A phenylalanine on one strand of the endoribonuclease YbeY from Wohlfahrtiimonas lies beside leucine, isoleucine and tyrosine side chains, forming a greasy patch in a site otherwise rich in acidic residues. The binder directed at it is a helical miniprotein of 92 residues. All structures and effects on binding described here are computed, and none is measured.

Target: MSDLVLDVQNASTHPSIPTDDQLAIWVNNALSFIAIDEPTVELTIRFADDEEIQALNHTYRAKDKPTNVLSFPSTCNLPESDVYFLGDLIICLSVVEAEAIEQEKTFDHHLAHMVTHGVLHLLGYDHIIDEEAEEMESLEIEILEALSIKNPYEI

Starting binder: MEDDPKVAIREEEEFKKVLLRIYRENPDASPEEVEELGEKAYEEFKEELLKAVTDPELVRFILWRSHRILKRFMRAVIARDEKRRREEEEEQ

The predicted pose of the binder on its target:
Amino acid sequence: MSDLVLDVQNASTHPSIPTDDQLAIWVNNALSFIAIDEPTVELTIRFADDEEIQALNHTYRAKDKPTNVLSFPSTCNLPESDVYFLGDLIICLSVVEAEAIEQEKTFDHHLAHMVTHGVLHLLGYDHIIDEEAEEMESLEIEILEALSIKNPYEI
Amino acid sequence: MEDDPKVAIREEEEFKKVLLRIYRENPDASPEEVEELGEKAYEEFKEELLKAVTDPELVRFILWRSHRILKRFMRAVIARDEKRRREEEEEQ
């Protein structure tokens, strides 16, 4: 089981920043479902306000609006590394909060889902085609169930 | 003029290439010596980025991410130096 190095950076004015311990619980839970050979896994989570995430969403995704989470996988070519660099998650808590209200979820449950979703993207899961979406969503359901969070994709 | 994300991506890729060159060309240098070269490379990258990108949110994000690339690079340098020192001790 790999050790987690979690780098948490708050660039947000949002009042309800989760603790580093809570984020580590969510990330470690997601990682426990995935086989990683490296002894250390590194992840950065950055909380940003609407302006920052909108600029990133516009620049890197061609969508000029705020979004809940953006993932930037690490493209590290550094030799002799015992660390698996997942990359960076950029999370906009105000968007997550608004979505949680709209979807009648608690803020914490929706945020845990967004962190789980982001981690799976960094691990190479995707939901562009239907088969990939079903695999990723099924894994998300299992991971969140281990946290006692109900299936976010209930129809 | 609007910022072009291809320019920013190109500058970051060039920075990564410079770091790899420093790593390969200085196999026996101390971590401190390599760190000085890496810091200089980062400052040169920062200067070029600021000429090409004007959006303050984008600049902040790119500099933040690139500084972490430098930190990861330095961990690899330290690991190489520690491995070399262990091997030298075993030969004695």

At the outset, the binder's third helix makes most of the contacts. Its F61 rests on that phenylalanine, target F72, and on nearby L56, Y60 and I90. Binder W64 lies across target Q9, T44 and R46, while binder R68 and R75 form salt bridges with target D88 and E42. Each design is compared with the working design, the best so far, and mutations always refer to the binder.

The first design combines E57H and L58E and is predicted to bind about as well as the start. Histidine removes a negative charge near target E52 and touches both E52 and A55, while E58 meets target T59 as the leucine did. The pose shifts, bringing the binder's N-terminus onto the target but breaking the salt bridge from binder R60 to target E52. Gains and losses may cancel, and the start remains the working design.

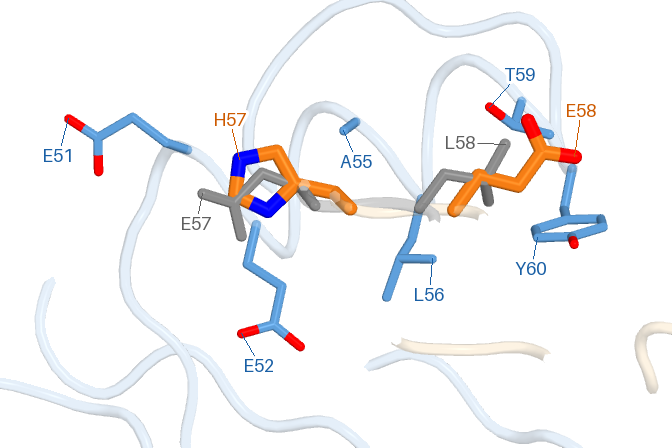
E57H and L58E near target E52, A55 and T59, with old side chains in gray, new ones in orange and target residues in blue. Each close-up shows one of several predicted models, with close polar atoms joined by dashes; the text counts only contacts that most of the models share.

F61H with A76E is expected to reduce affinity. Binder F61 had covered the greasy patch, and A76 had rested against target L78. The mutant cannot be placed on the target with confidence, so its contacts are unknown. Both mutations put polar groups against nonpolar surface, a plausible cost, and the pair is dropped.

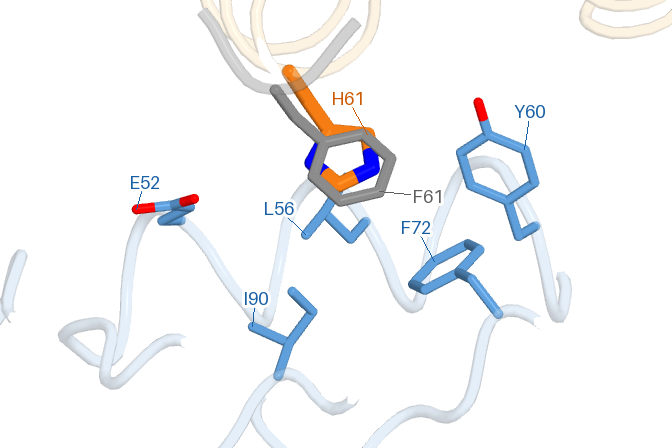
F61H with target L56, Y60, F72 and I90.

L20Q and E57R together leave predicted binding essentially unchanged. Position 20, on the first helix, only grazes target L78 with either side chain. R57 lies against target E51 and A55 without forming a salt bridge. As with histidine, simply removing the acid at 57 appears insufficient, and neither mutation is kept.

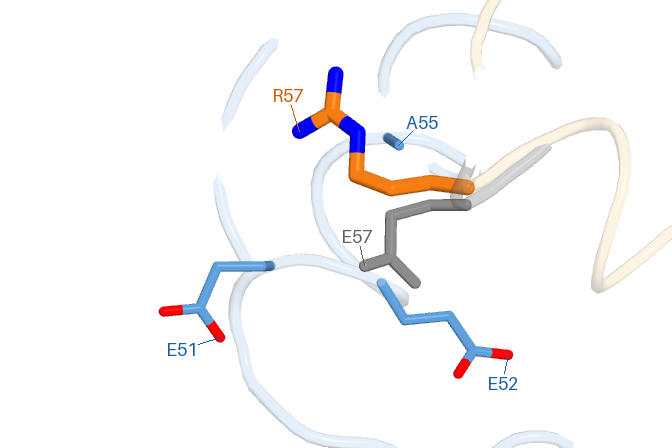
E57R beside target E51, E52 and A55.

With K16L and R68Q, predicted affinity again holds level. On the first helix, leucine trades the lysine's hydrogen bond to target T75 for contact with T75 and C76. Q68 still touches target T44, but gives up the hydrogen bond to it and the salt bridge to D88. Binder W64 also loses its hydrogen bond to target Q9. Either these polar links matter little here or the leucine compensates. The start stays in place.

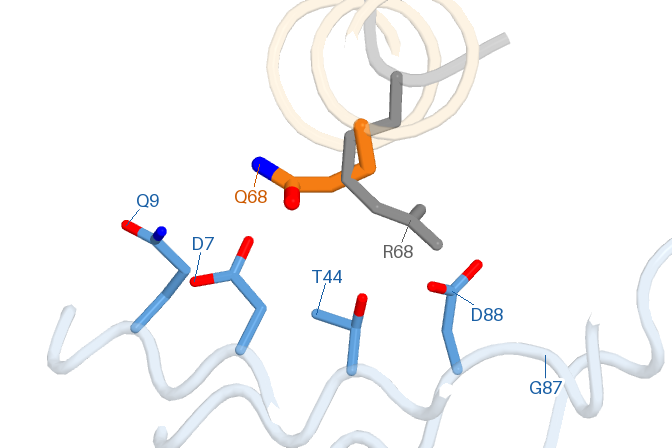
R68Q among target Q9, T44 and D88.

The pair R72H and R75Q is expected to have no real effect on affinity. Binder H72 keeps the arginine's contact with target F85 and adds a hydrogen bond to E42, whose salt bridge to position 75 disappears. One link to that acid may be substituting for another. The pair is not carried forward.

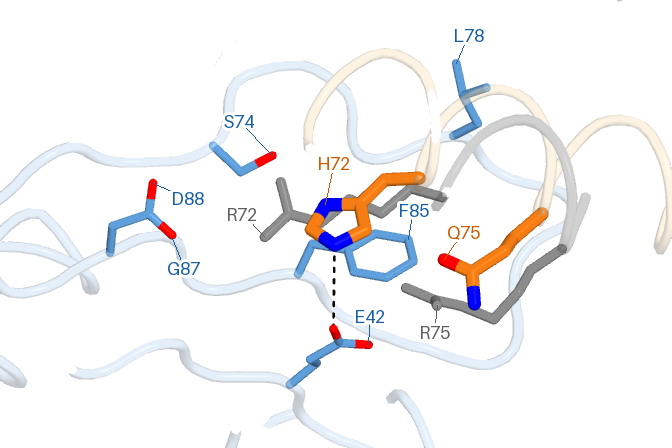
R72H and R75Q near target E42 and F85.

The design carrying R72N and R80N is predicted to bind better. The shorter N72 still reaches target F85. Toward the end of the third helix, R80 had only brushed target E80, whereas N80 settles against it and hydrogen-bonds to the backbone of target P79. Binder L19 and L20 also gain contact with target C76, and binder E12 bonds to target Y60. A compact amide may let the helix sit closer to the target's loop, although the two mutations cannot be separated. This becomes the working design.

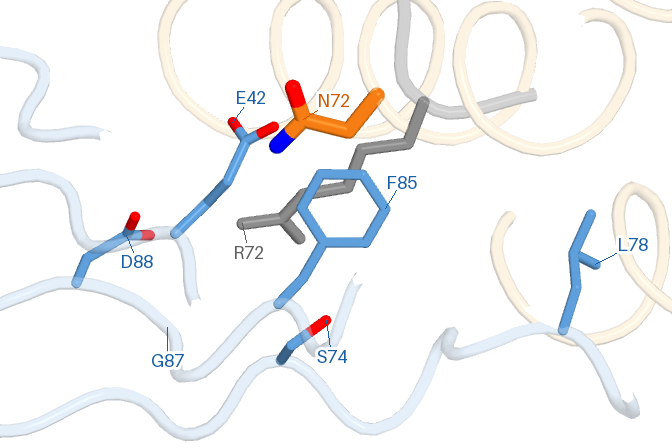
R72N with target E42, L78 and F85.

Adding W64R and R68S is expected to weaken binding. The tryptophan had spread over target Q9, T44, R46 and I90. Arginine retains only R46, placing one positive charge beside another. S68 is too short to keep the bonds to target T44 and D88. Since Q68 was tolerated without those bonds, the lost ring is the likelier cause, though this is an inference. Both mutations are discarded.

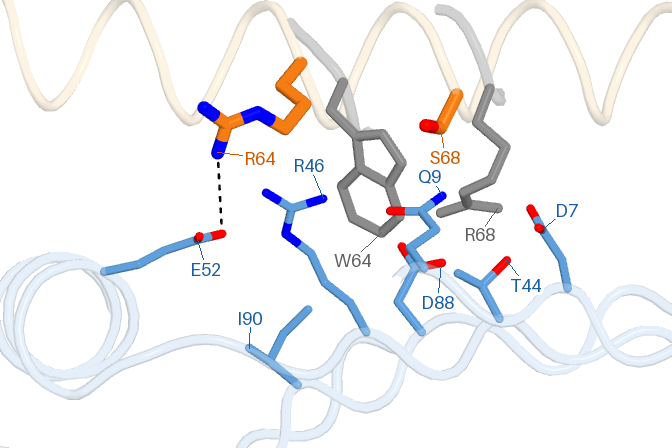
W64R and R68S facing target Q9, T44, R46, D88 and I90.

L58V together with K83R is expected to enhance affinity. Valine keeps the leucine's contact with target T59 and adds A55, suggesting that a compact branched group suits the face of this target helix. R83, like the lysine, bonds to the backbone of target E80 and pairs with D82. Meanwhile, the salt bridge from binder R60 to target E52 is lost, so the contacts only partly explain the gain. Both mutations join the working design.

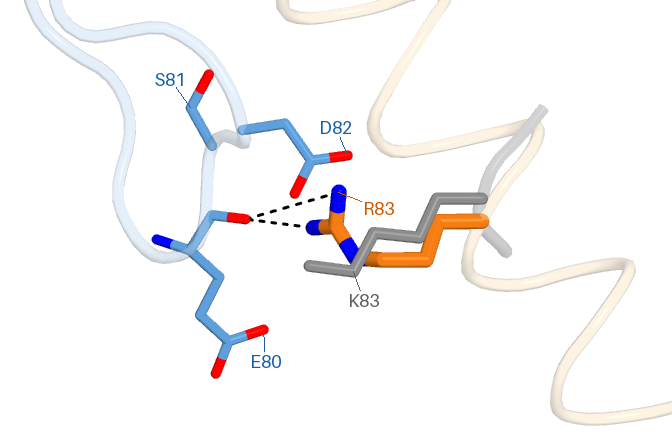
K83R beside target E80, S81 and D82.

F61M and R83M yield a design predicted to bind far worse. Methionine at 61 keeps target L56 but leaves F72 and I90 for E52 and A55. M83 touches target D82, yet can form neither the salt bridge nor the backbone hydrogen bond. First-helix contacts fall away too. With the histidine result, this suggests that the patch prefers a large nonpolar ring, though the loss at 83 may contribute. The working design stands.

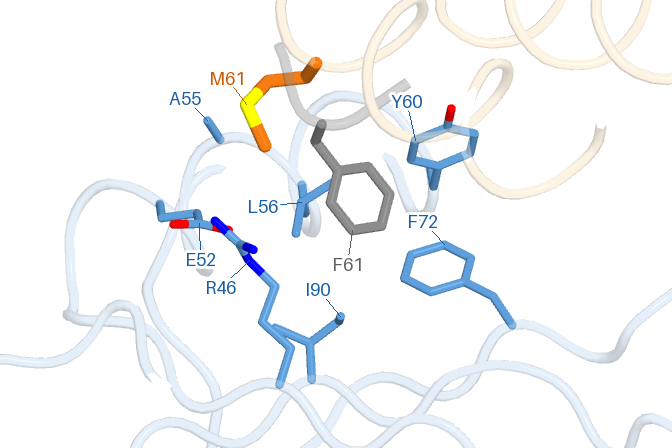
M61 and the F61 it replaces, with target E52, A55, L56, F72 and I90.

For E2D with N72R, predicted binding stays about the same. Binder position 2, previously without a steady partner, now skims target H127. The restored R72 keeps target F85 and adds bonds to T44 and D88. The pose shifts, moving binder P5 from target T59 to V69. Arginine's return at no apparent cost hints that the earlier gain owed more to N80 than to N72. Neither mutation is retained.

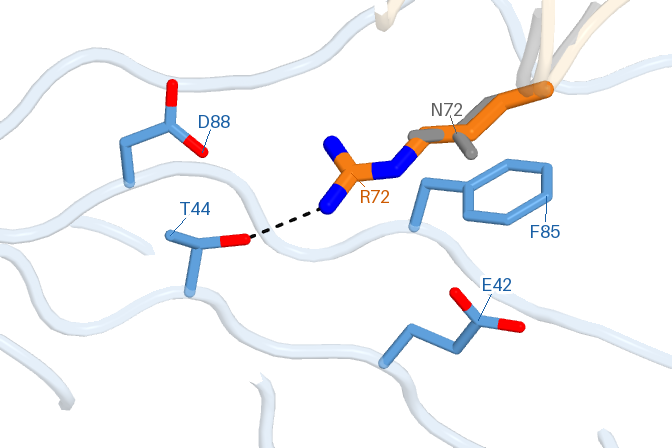
N72R with target E42, T44, F85 and D88.

Combining M1Q and E57L gives a design predicted to bind better. Residue 1 has no lasting target contact before or after. E57 had sat near the like charges of target E51 and E52, whereas leucine lies against E51 and A55. Histidine and arginine brought no gain at 57, so nonpolar character may matter as well as charge relief, though M1Q cannot be ruled out.

The pose also changes, seating the binder's N-terminal loop in a new place. Binder D3 forms salt bridges with target R61 and K63, and D4 makes a backbone hydrogen bond to R61. Binder P5 leaves target T59 to nestle among V69, L70, H117 and H121, pairing its backbone with that of S71. This is the new working design.

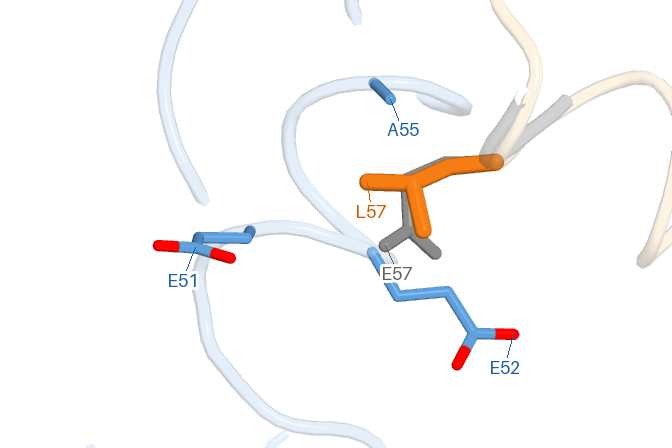
E57L alongside target E51, E52 and A55.

P5S with R68L is expected to reduce affinity sharply. The pose shifts, S5 ends up back at target T59, and the links from binder D3 and D4 to target R61 and K63 vanish. L68 touches target T44 but cannot bond to it or to D88. Proline's rigid, nonpolar ring may be what holds the loop in place, although the cost could be shared with position 68. The pair is rejected.

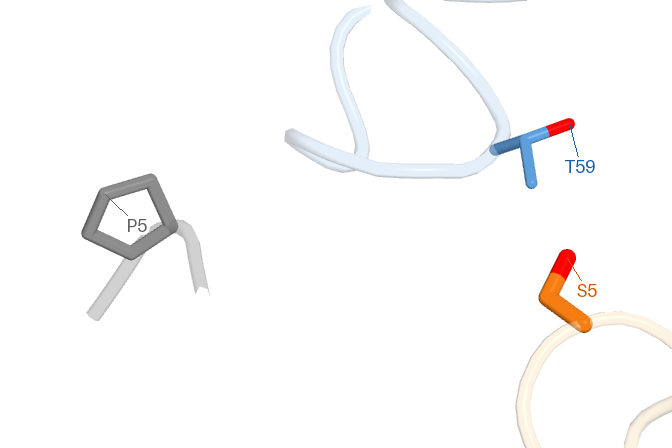
P5S and target T59, with the old binder laid onto the new pose.

Introducing E2L and I62L makes little difference to predicted affinity. L2 avoids the glutamate's like-charge approach to target E137 and contacts H113, M114 and H117. On the third helix, however, L62 hardly reaches target Y60, which the isoleucine had leaned against, and binder D4 and K6 lose contacts. These effects may offset each other, and the working design is unchanged.

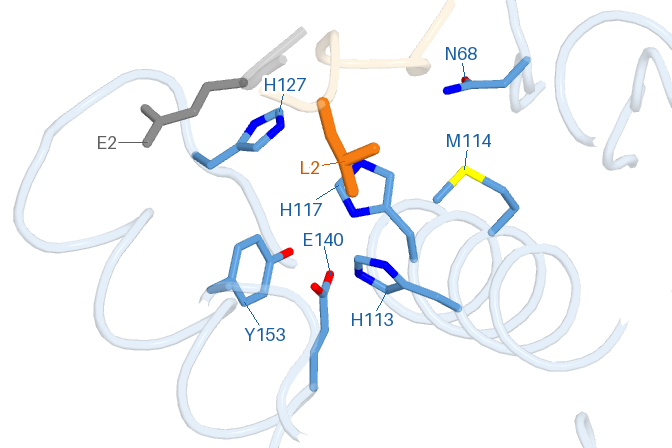
E2L near target H113, M114 and H117.

The design with P5L and R65Q is predicted to bind much worse. The pose moves, L5 finds no stable partner, and binder D3 and D4 again lose their links. Binder R65 had bonded to the backbone of target F72 and P73 and paired with D88, while glutamine only grazes this area. A nonpolar side chain alone seems unable to replace proline, but the lost arginine could also explain the drop. Neither mutation is kept.

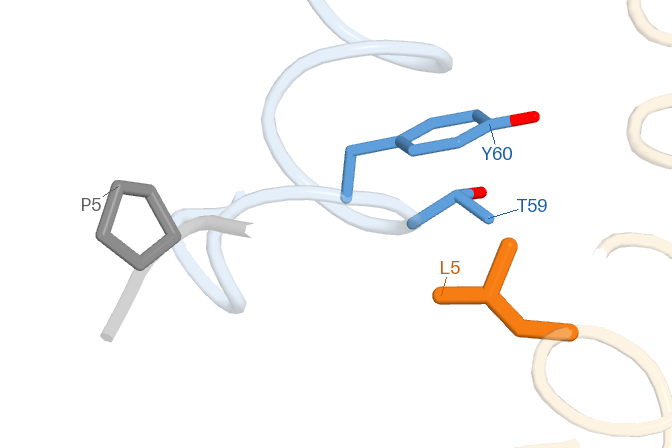
P5L with target T59 and Y60, the old binder laid onto the new pose.

L20H and L57I are expected to leave affinity roughly where it is. H20 touches target C76 as leucine did, though binder L19 loses that contact. I57 keeps target E51 and A55 and adds E52, consistent with either aliphatic side chain suiting this spot. The working design is retained.

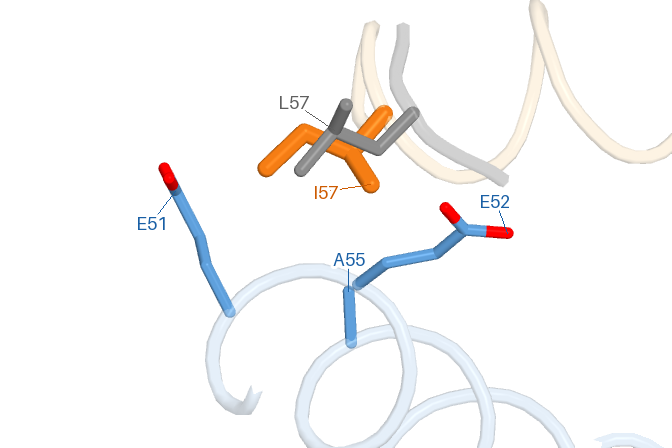
L57I next to target E51, E52 and A55.

The best design overall carries M1Q, E57L, L58V, R72N, R80N and K83R. It is predicted to bind far better than the start, with a confidently modelled interface.

Final binder: QEDDPKVAIREEEEFKKVLLRIYRENPDASPEEVEELGEKAYEEFKEELLKAVTDPLVVRFILWRSHRILKNFMRAVIANDERRRREEEEEQ

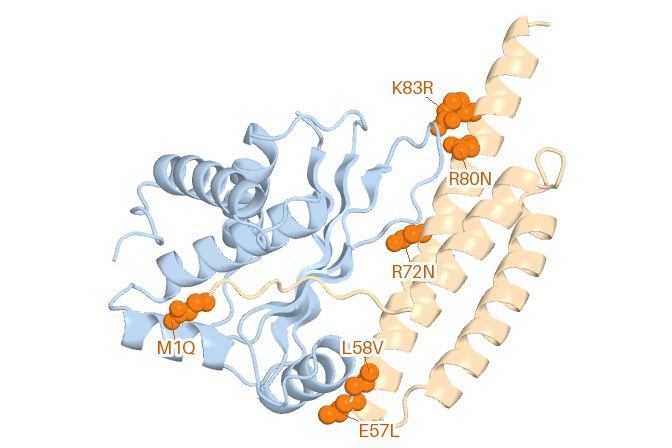
The final complex, with the target in pale blue, the binder in pale orange and side chains that differ from the start as orange spheres.

For this target, the predictions favor a long helix with aromatic anchors: binder F61 on target L56, F72 and I90, and binder W64 across target Q9, T44 and R46. Aliphatic side chains at binder 57 and 58 suit the target helix around A55. Farther along, the favored design has asparagine at 80 and arginine at 83 bonding to the backbone of the target's loop, with the arginine also pairing with D82. It keeps binder R65 near target D88, and an N-terminal loop in which P5 sits by target S71 and D3 meets target R61 and K63. Binder positions 20 and 72 appear more forgiving.

Because mutations came in pairs, these assignments remain inferences. The predictions argue against replacing the proline or either aromatic ring, putting polar groups on the nonpolar patches, setting a positive charge against target R46, and removing the charge at binder 65 or 83.